Substitutions in a minibinder against an Arcobacter DUF448 domain-containing protein

Our target was a DUF448 domain-containing protein from Arcobacter sp.

Target sequence: MDLVKKPVRTCINCRGKFHQNNLLRLQCINKQLDVYKGFGRSFYLCDDCVNQDINRLCKSIYRQCKNKADYEKQLKEIIEEWMTK

Starting minibinder: SRLDRMIEELDKLFDKYPEIEKNAPKVHKEVENFLPNHKSFMNTIYDVSGLTEEDILYLLEELKEVEKNASKISPKVLEFFEEMKKIIEKYQ

Structure prediction before any mutation:
Amino acid sequence: MDLVKKPVRTCINCRGKFHQNNLLRLQCINKQLDVYKGFGRSFYLCDDCVNQDINRLCKSIYRQCKNKADYEKQLKEIIEEWMTK
Amino acid sequence: SRLDRMIEELDKLFDKYPEIEKNAPKVHKEVENFLPNHKSFMNTIYDVSGLTEEDILYLLEELKEVEKNASKISPKVLEFFEEMKKIIEKYQ
Repeated sequence: MDLVKKPVRTCINCRGKFHQNNLLRLQCINKQLDVYKGFGRSFYLCDDCVNQDINRLCKSIYRQCKNKADYEKQLKEIIEEWMTK
Repeated sequence: SRLDRMIEELDKLFDKYPEIEKNAPKVHKEVENFLPNHKSFMNTIYDVSGLTEEDILYLLEELKEVEKNASKISPKVLEFFEEMKKIIEKYQ
């Protein structure tokens, strides 16, 4: 077991606190939603929120990406891949 | 809450200084030689939307060390860190 704990971060949708490794980590680059690539600002969604209404999640993404693009497809693909890992 | 308002200001600071996000590896290189916790510091400053109060206190202490080493940092990056510190201090 790793004795060095991952930091605690908050989910942008519910503001719940979770260890970083239990959160889906996302970023926006050039107004495009993606999984975190290792640099730049990131934000998080928790397990409970990823199973909730996709439209509500997309509204949270709009604030982070500063763009009202339709992120539903990208977000669904990201969530599906994260859930299978 | 005060934390939510502070985080909003910190997030907007990145909009004022877009090069900090675009050139994250360069910013990291500027602090790595004098900041013992440089990896944790860099990870924390870019997670601003997800920070806790404990993280904010941690950042404040690291930003004091950055200020002591101002001469080792490029002017634009230093300006960003100084503004970040001012924002955090406003809410203490």

Every structure here was computed, and every effect on binding was judged from those models rather than measured.

Mutant 1. We begin with F14Q+A24S, made on the starting design, our first reference. The binder's F14, in helix 1, lay against target R41, while A24, in helix 3, only grazed target G40. Adding this pair was predicted to make binding weaker, so the reference stayed. The mutant could not be placed on the target with confidence. Losing an aromatic ring beside the arginine may have mattered, but the two substitutions were not separated.

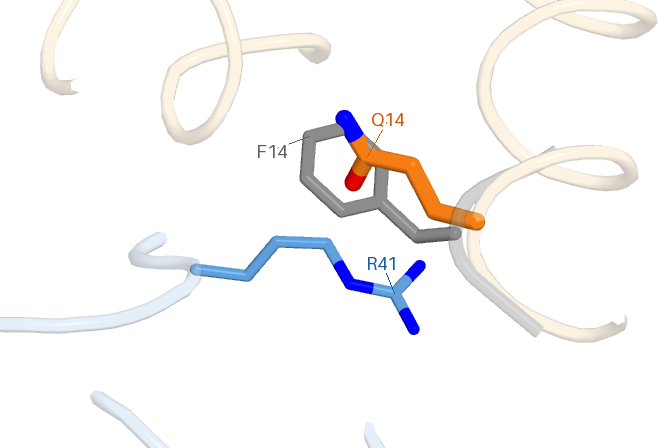
F14Q is shown beside target R41, with the old side chain in gray, the new one in orange and target residues in blue. Throughout, dashed lines are the polar contacts of just the one model drawn; the discussion ignores those that don't recur across predictions.

Mutant 2. Next came D4N, near the beginning of helix 1, where the aspartate formed a salt bridge with target R15. Basically, D4N pushed predicted binding nowhere, and it was not kept. The neutral asparagine hardly reached R15, which suggests that this charge pair had contributed little.

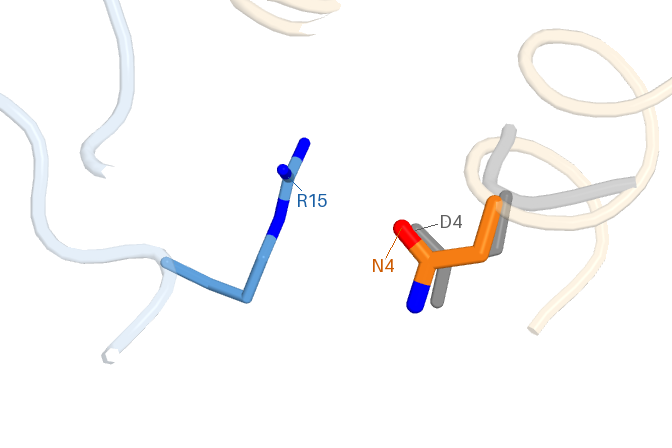
D4N is shown with target R15.

Mutant 3. Now consider D47N+G50Y. In helix 4, D47 formed salt bridges with target R9 and R25, hydrogen-bonded to S42 and Y44, and packed against R9 and Y44. G50, in the following loop, used its backbone to hydrogen-bond with target T10. With both introduced, the computed verdict for binding was impairment, and the reference stood. No reliable complex emerged. Removing a charge between arginines could have been responsible, as could forcing a large ring into a close backbone contact.

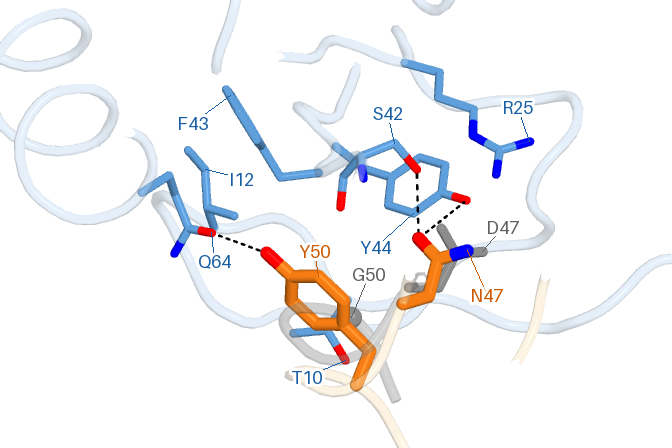
G50Y and D47N are shown among target residues including T10, R25, S42 and Y44.

Mutant 4. E32S+E62F replaced glutamates in helices 3 and 5, neither in steady contact with the target. With these included, the binder was predicted to track the reference closely, so we moved on without them. The new residues also stayed off the interface, which probably explains the indifference. Binder Y46 lost its packing against target R41, at no evident cost.

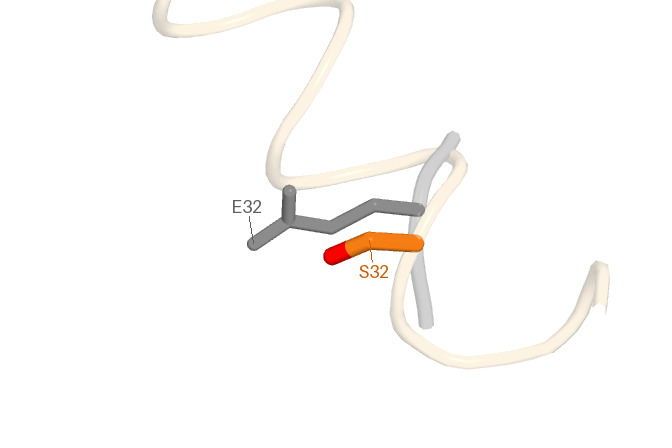
E32S is shown, with no target residue near enough to draw.

Mutant 5. In N43D+G50S, the old N43 in helix 4 just brushed target R9, and G50 made its backbone hydrogen bonds to target T10. Honestly, this mutant looked like an improvement in the prediction, and it became the reference. S50 preserved those bonds, packed against target R9 and Y44, and added hydrogen bonds to the backbone of T10 and Y44. D43 still only brushed R9. A small hydroxyl side chain seemed to suit the space, although an extra negative charge near arginines may also have helped, so the credit belongs to the pair.

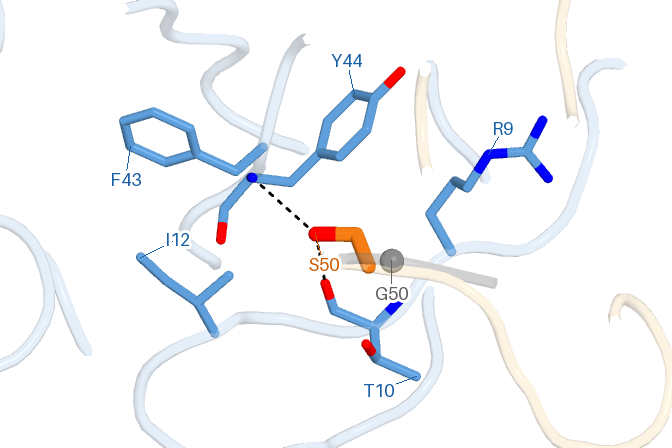
G50S is shown with target R9, T10, I12, F43 and Y44.

Mutant 6. F14S+D47I replaced both the ring resting on target R41 and the aspartate engaging target R9, R25, S42 and Y44. As a result, predicted affinity decreased sharply, and the pair was dropped. The model gave no trustworthy arrangement of the two proteins. Serine offers little packing surface, and isoleucine can form neither salt bridges nor side-chain hydrogen bonds, so either substitution could have done the damage.

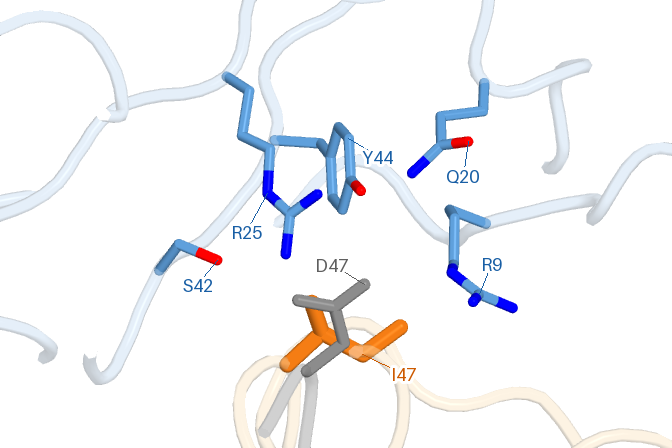
D47I is shown with target R9, Q20, R25, S42 and Y44.

Mutant 7. F14E changed only the helix 1 phenylalanine that lay against target R41. Adding it was predicted to make binding far weaker, and the reference was unchanged. Again the binding geometry was uncertain, but this time a single substitution was responsible. A glutamate might seem a natural partner for arginine, yet glutamine and serine had also appeared here in losing mutants. The likely lesson is that this position needed a broad, nonpolar surface, either to support R41 or to hold the binder's own helices together.

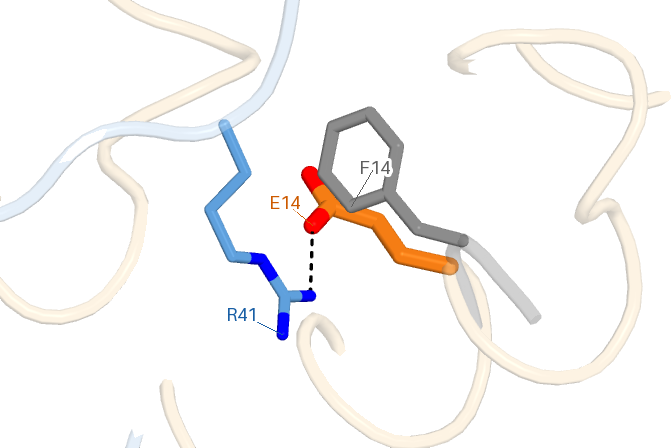
F14E is shown beside target R41.

Mutant 8. I45V trimmed one carbon from a helix 4 residue that had no steady target contact. Basically, I45V pushed predicted binding upward, and this became our reference. The valine stayed off the interface too, but its surroundings changed. Binder H28 now packed against target F39, and D43 formed a salt bridge with target R25. Meanwhile, D11 and E21 lost hydrogen bonds with target R41, and D15 lost its salt bridge there. The binder may have settled slightly differently, though these contacts give no direct explanation for the gain.

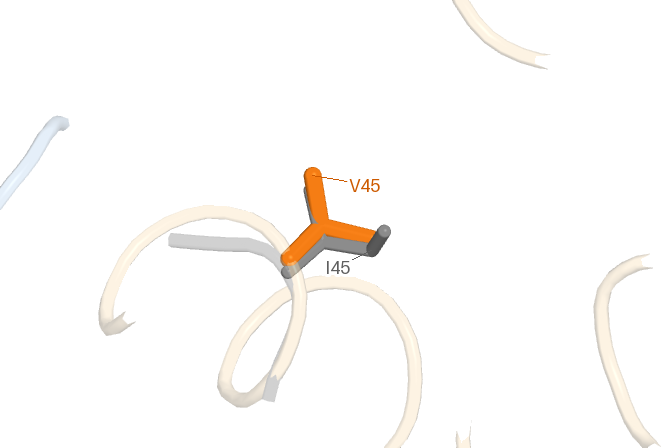
I45V is shown, with no target residue within drawing distance.

Mutant 9. We turn to D55H, in helix 5, where the aspartate formed a salt bridge with target R9. When histidine was introduced, the predicted verdict was impairment, so D55 remained. H55 packed against target V8 instead of pairing with R9, and binder T52 lost its own contact with V8. One reading is that the bulkier ring crowded its neighbor while supplying no polar bond in return.

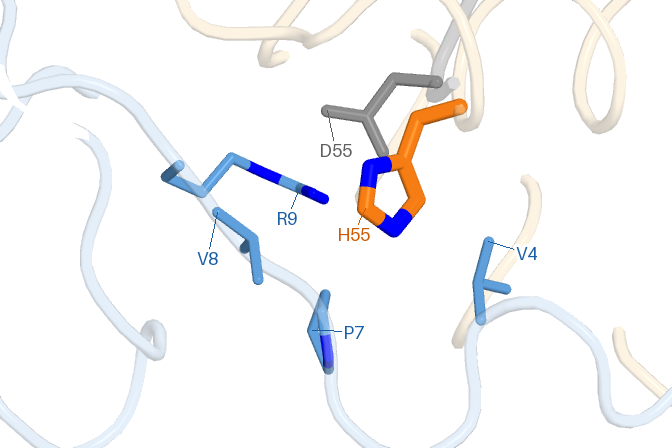
D55H is shown with target V4, P7, V8 and R9.

Mutant 10. E21D shortened an acidic side chain in helix 2 that rested against target R41. With E21D included, the binder was expected to track the reference closely, and it was not carried forward. D21 still packed against R41 and gained a hydrogen bond to its backbone, while binder Y46 regained a backbone hydrogen bond with target S42. Apparently either acid fitted here, and additional hydrogen bonds did not guarantee a better design.

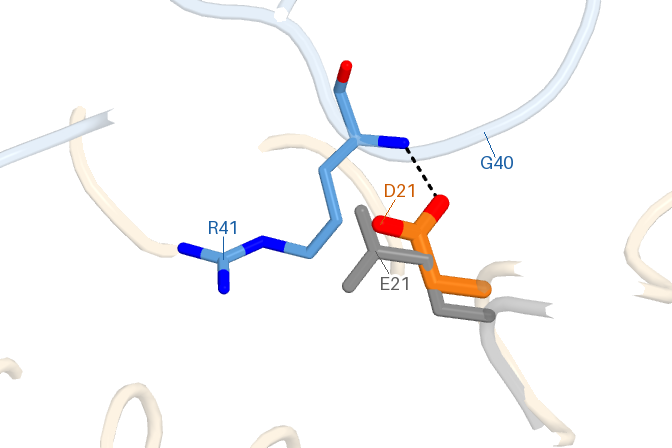
E21D is shown with target G40 and R41.

Mutant 11. R2K exchanged one basic residue for another at the start of helix 1, where arginine made no lasting contact with the target. Honestly, the modelled mutant looked like a wash, and R2 stayed. Lysine made no lasting contact either, so with the charge preserved there was probably little for the target to sense.

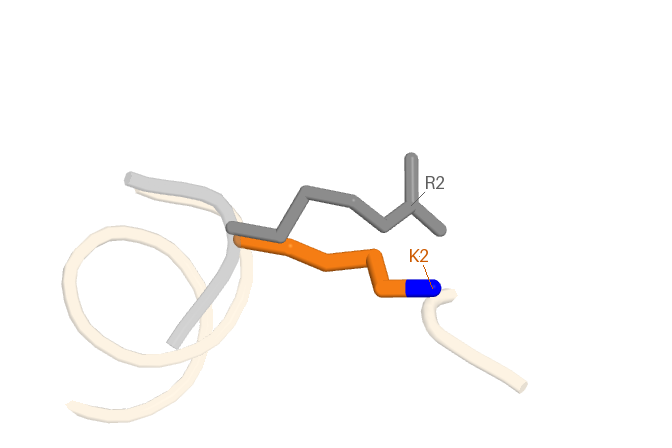
R2K is shown, with no target residue close enough to appear.

Mutant 12. T52I lay in the loop between helices 4 and 5, where threonine packed against target V8 and K17. As a result of T52I, computed affinity increased, and we had a new reference. Isoleucine touched the same partners. It retains threonine's branched shape but replaces the hydroxyl with hydrocarbon, which likely made a better match for the valine and the nonpolar stem of the lysine.

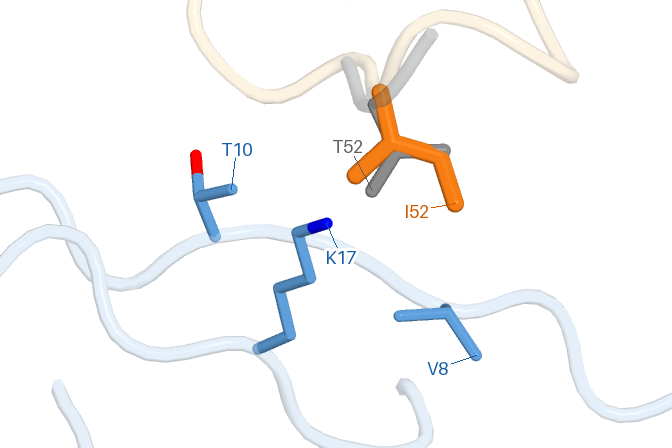
T52I is shown with target V8, T10 and K17.

Mutant 13. D55N returned to the helix 5 aspartate and its salt bridge with target R9. Adding D55N was predicted to make binding tighter, and the mutant took over as the reference. Asparagine gave up the salt bridge and hydrogen-bonded to the backbone of target V8. Its amide can donate a hydrogen bond, which a charged aspartate cannot. Since histidine had also lost the bridge but fared worse, a compact side chain able to meet the target's backbone seemed to matter more than charge.

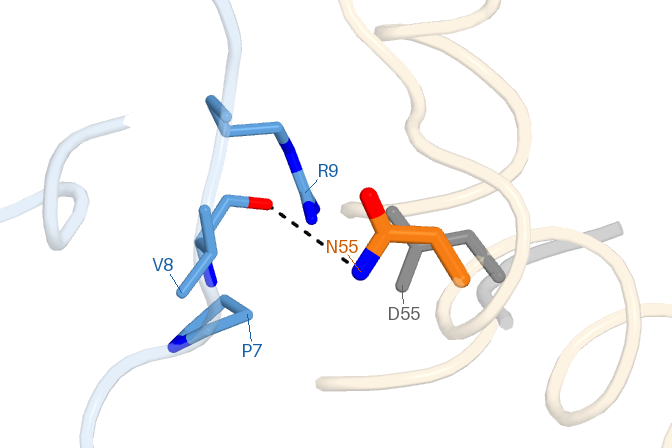
D55N is shown with target P7, V8 and R9.

Mutant 14. I52D put an acid in place of the loop isoleucine that packed against target V8 and K17. Basically, I52D pushed modelled binding downward, so isoleucine was retained. D52 kept touching K17 and formed a salt bridge with it, and binder S49 gained a hydrogen bond to target Q64, but position 52 no longer contacted V8. Taken with threonine, this suggests that covering the valine with a nonpolar group was worth more than pairing with the lysine's charge.

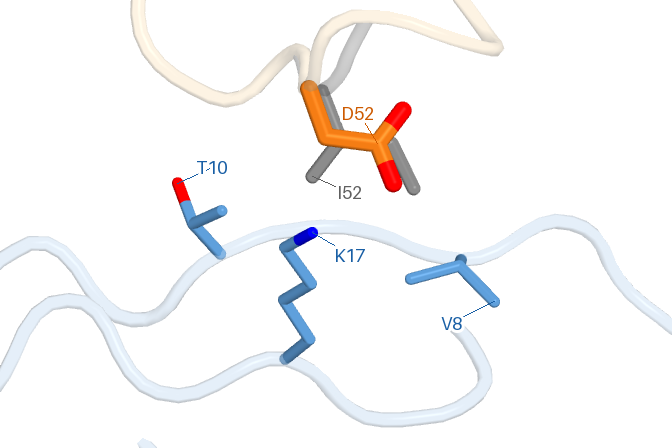
I52D is shown with target V8, T10 and K17.

Mutant 15. A24I enlarged a helix 3 alanine that by now packed against target F39. Once it was introduced, the predicted verdict was severe impairment, and the reference held. I24 touched both F39 and G40, and binder E21 gained a salt bridge with target R41, but binder H28 lost its contact with F39. The branched side chain probably propped helix 3 away from this target loop, where alanine had allowed a close fit.

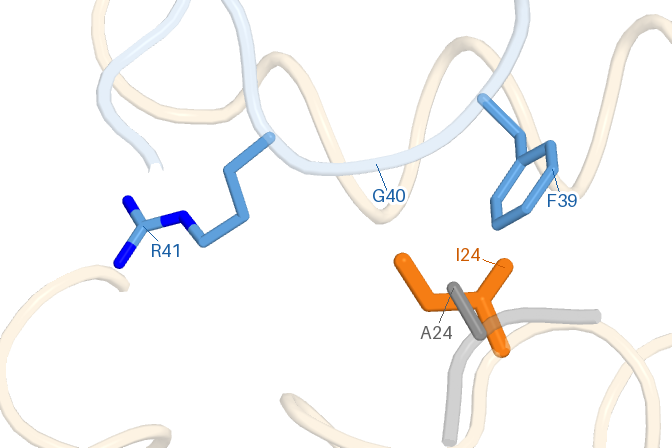
A24I is shown with target F39, G40 and R41.

Mutant 16. P25A+D47E combined changes in helices 3 and 4. P25 rested on target F39, and D47 engaged target R9, R25, S42 and Y44. With both included, the binder was predicted to underperform the reference by a wide margin, and neither was kept. A25 still touched F39. E47 retained the salt bridges and Y44 contacts, but stopped packing against R9 and traded target S42 for Q20. Binder D43 lost its bonds to R9 and Q20, and S49 its bond to R41, although D11, E21 and Y46 gained bonds around R41 and S42. The longer acid may have disturbed this network, or losing proline may have altered helix 3.

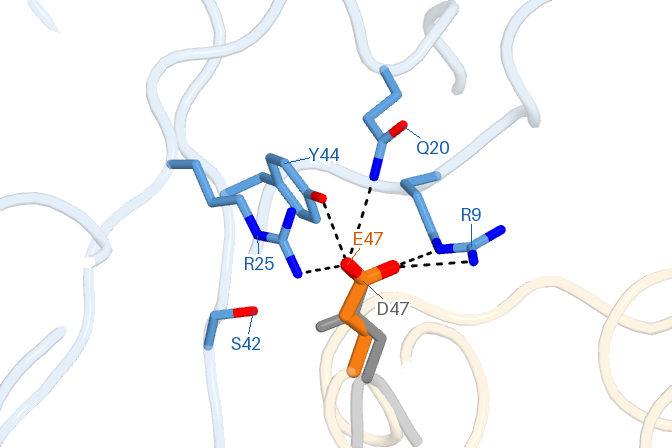
D47E is shown with target R9, Q20, R25, S42 and Y44.

Mutant 17. P25K+S50F replaced the proline against target F39 and the serine that packed against target R9 and Y44 while its backbone bonded to T10. Honestly, the predicted mutant looked like a large step backward, and the reference stayed. K25 still met F39, but F50 scarcely reached T10, the other contacts at position 50 disappeared, and binder D43 lost its salt bridge with R9. As with tyrosine earlier, a ring may have been too large here. However, both mutants that removed P25 also fared badly, so the blame cannot be assigned.

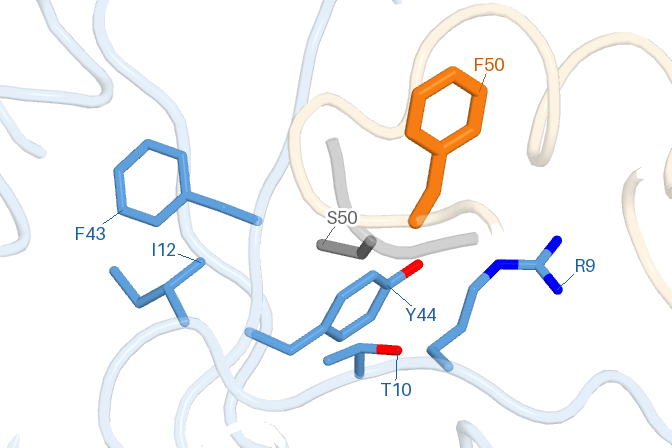
S50F is shown with target R9, T10, I12, F43 and Y44.

The best design overall was therefore mutant 13, carrying N43D+I45V+G50S+T52I+D55N. It had a confidently modelled interface and was predicted to bind far better than the starting design.

Final sequence: SRLDRMIEELDKLFDKYPEIEKNAPKVHKEVENFLPNHKSFMDTVYDVSSLIEENILYLLEELKEVEKNASKISPKVLEFFEEMKKIIEKYQ

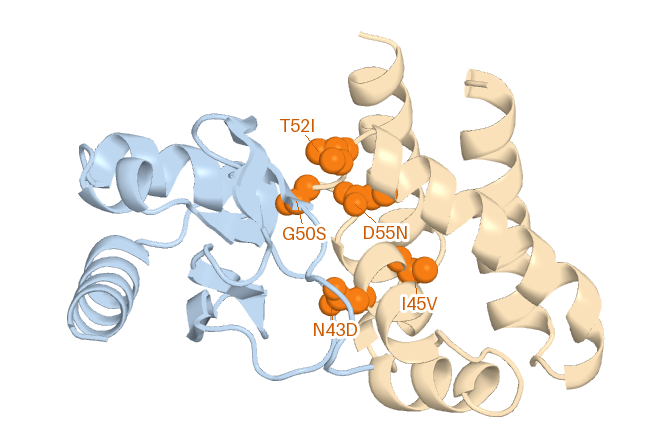
The final complex is shown with the target in pale blue, the binder in pale orange and the side chains that differ from the start as orange spheres.

So what did this target want? The predictions favored short acids on helix 4, with D43 and D47 facing target R9 and R25, and D47 also bonding to S42 and Y44. Just beyond, they favored a small residue such as serine at 50, with its backbone paired to target T10, a nonpolar side chain at 52 against V8 and K17, and asparagine at 55 to meet the backbone of V8. Away from the interface, valine was preferred to isoleucine at 45.

Around target R41, the models favored keeping F14, accompanied by D11, Y46 and either acid at 21. Against target F39, they favored a small A24 beside P25 and H28.

They argued against an acid at 14 or 52, isoleucine at 24 and histidine at 55. Replacing P25 or D47, or putting a ring at 50, also looked unfavorable, though these were only tried in pairs. Above all, the predictions favored side chains that fitted closely, and an available salt bridge was not enough reason to choose a charge.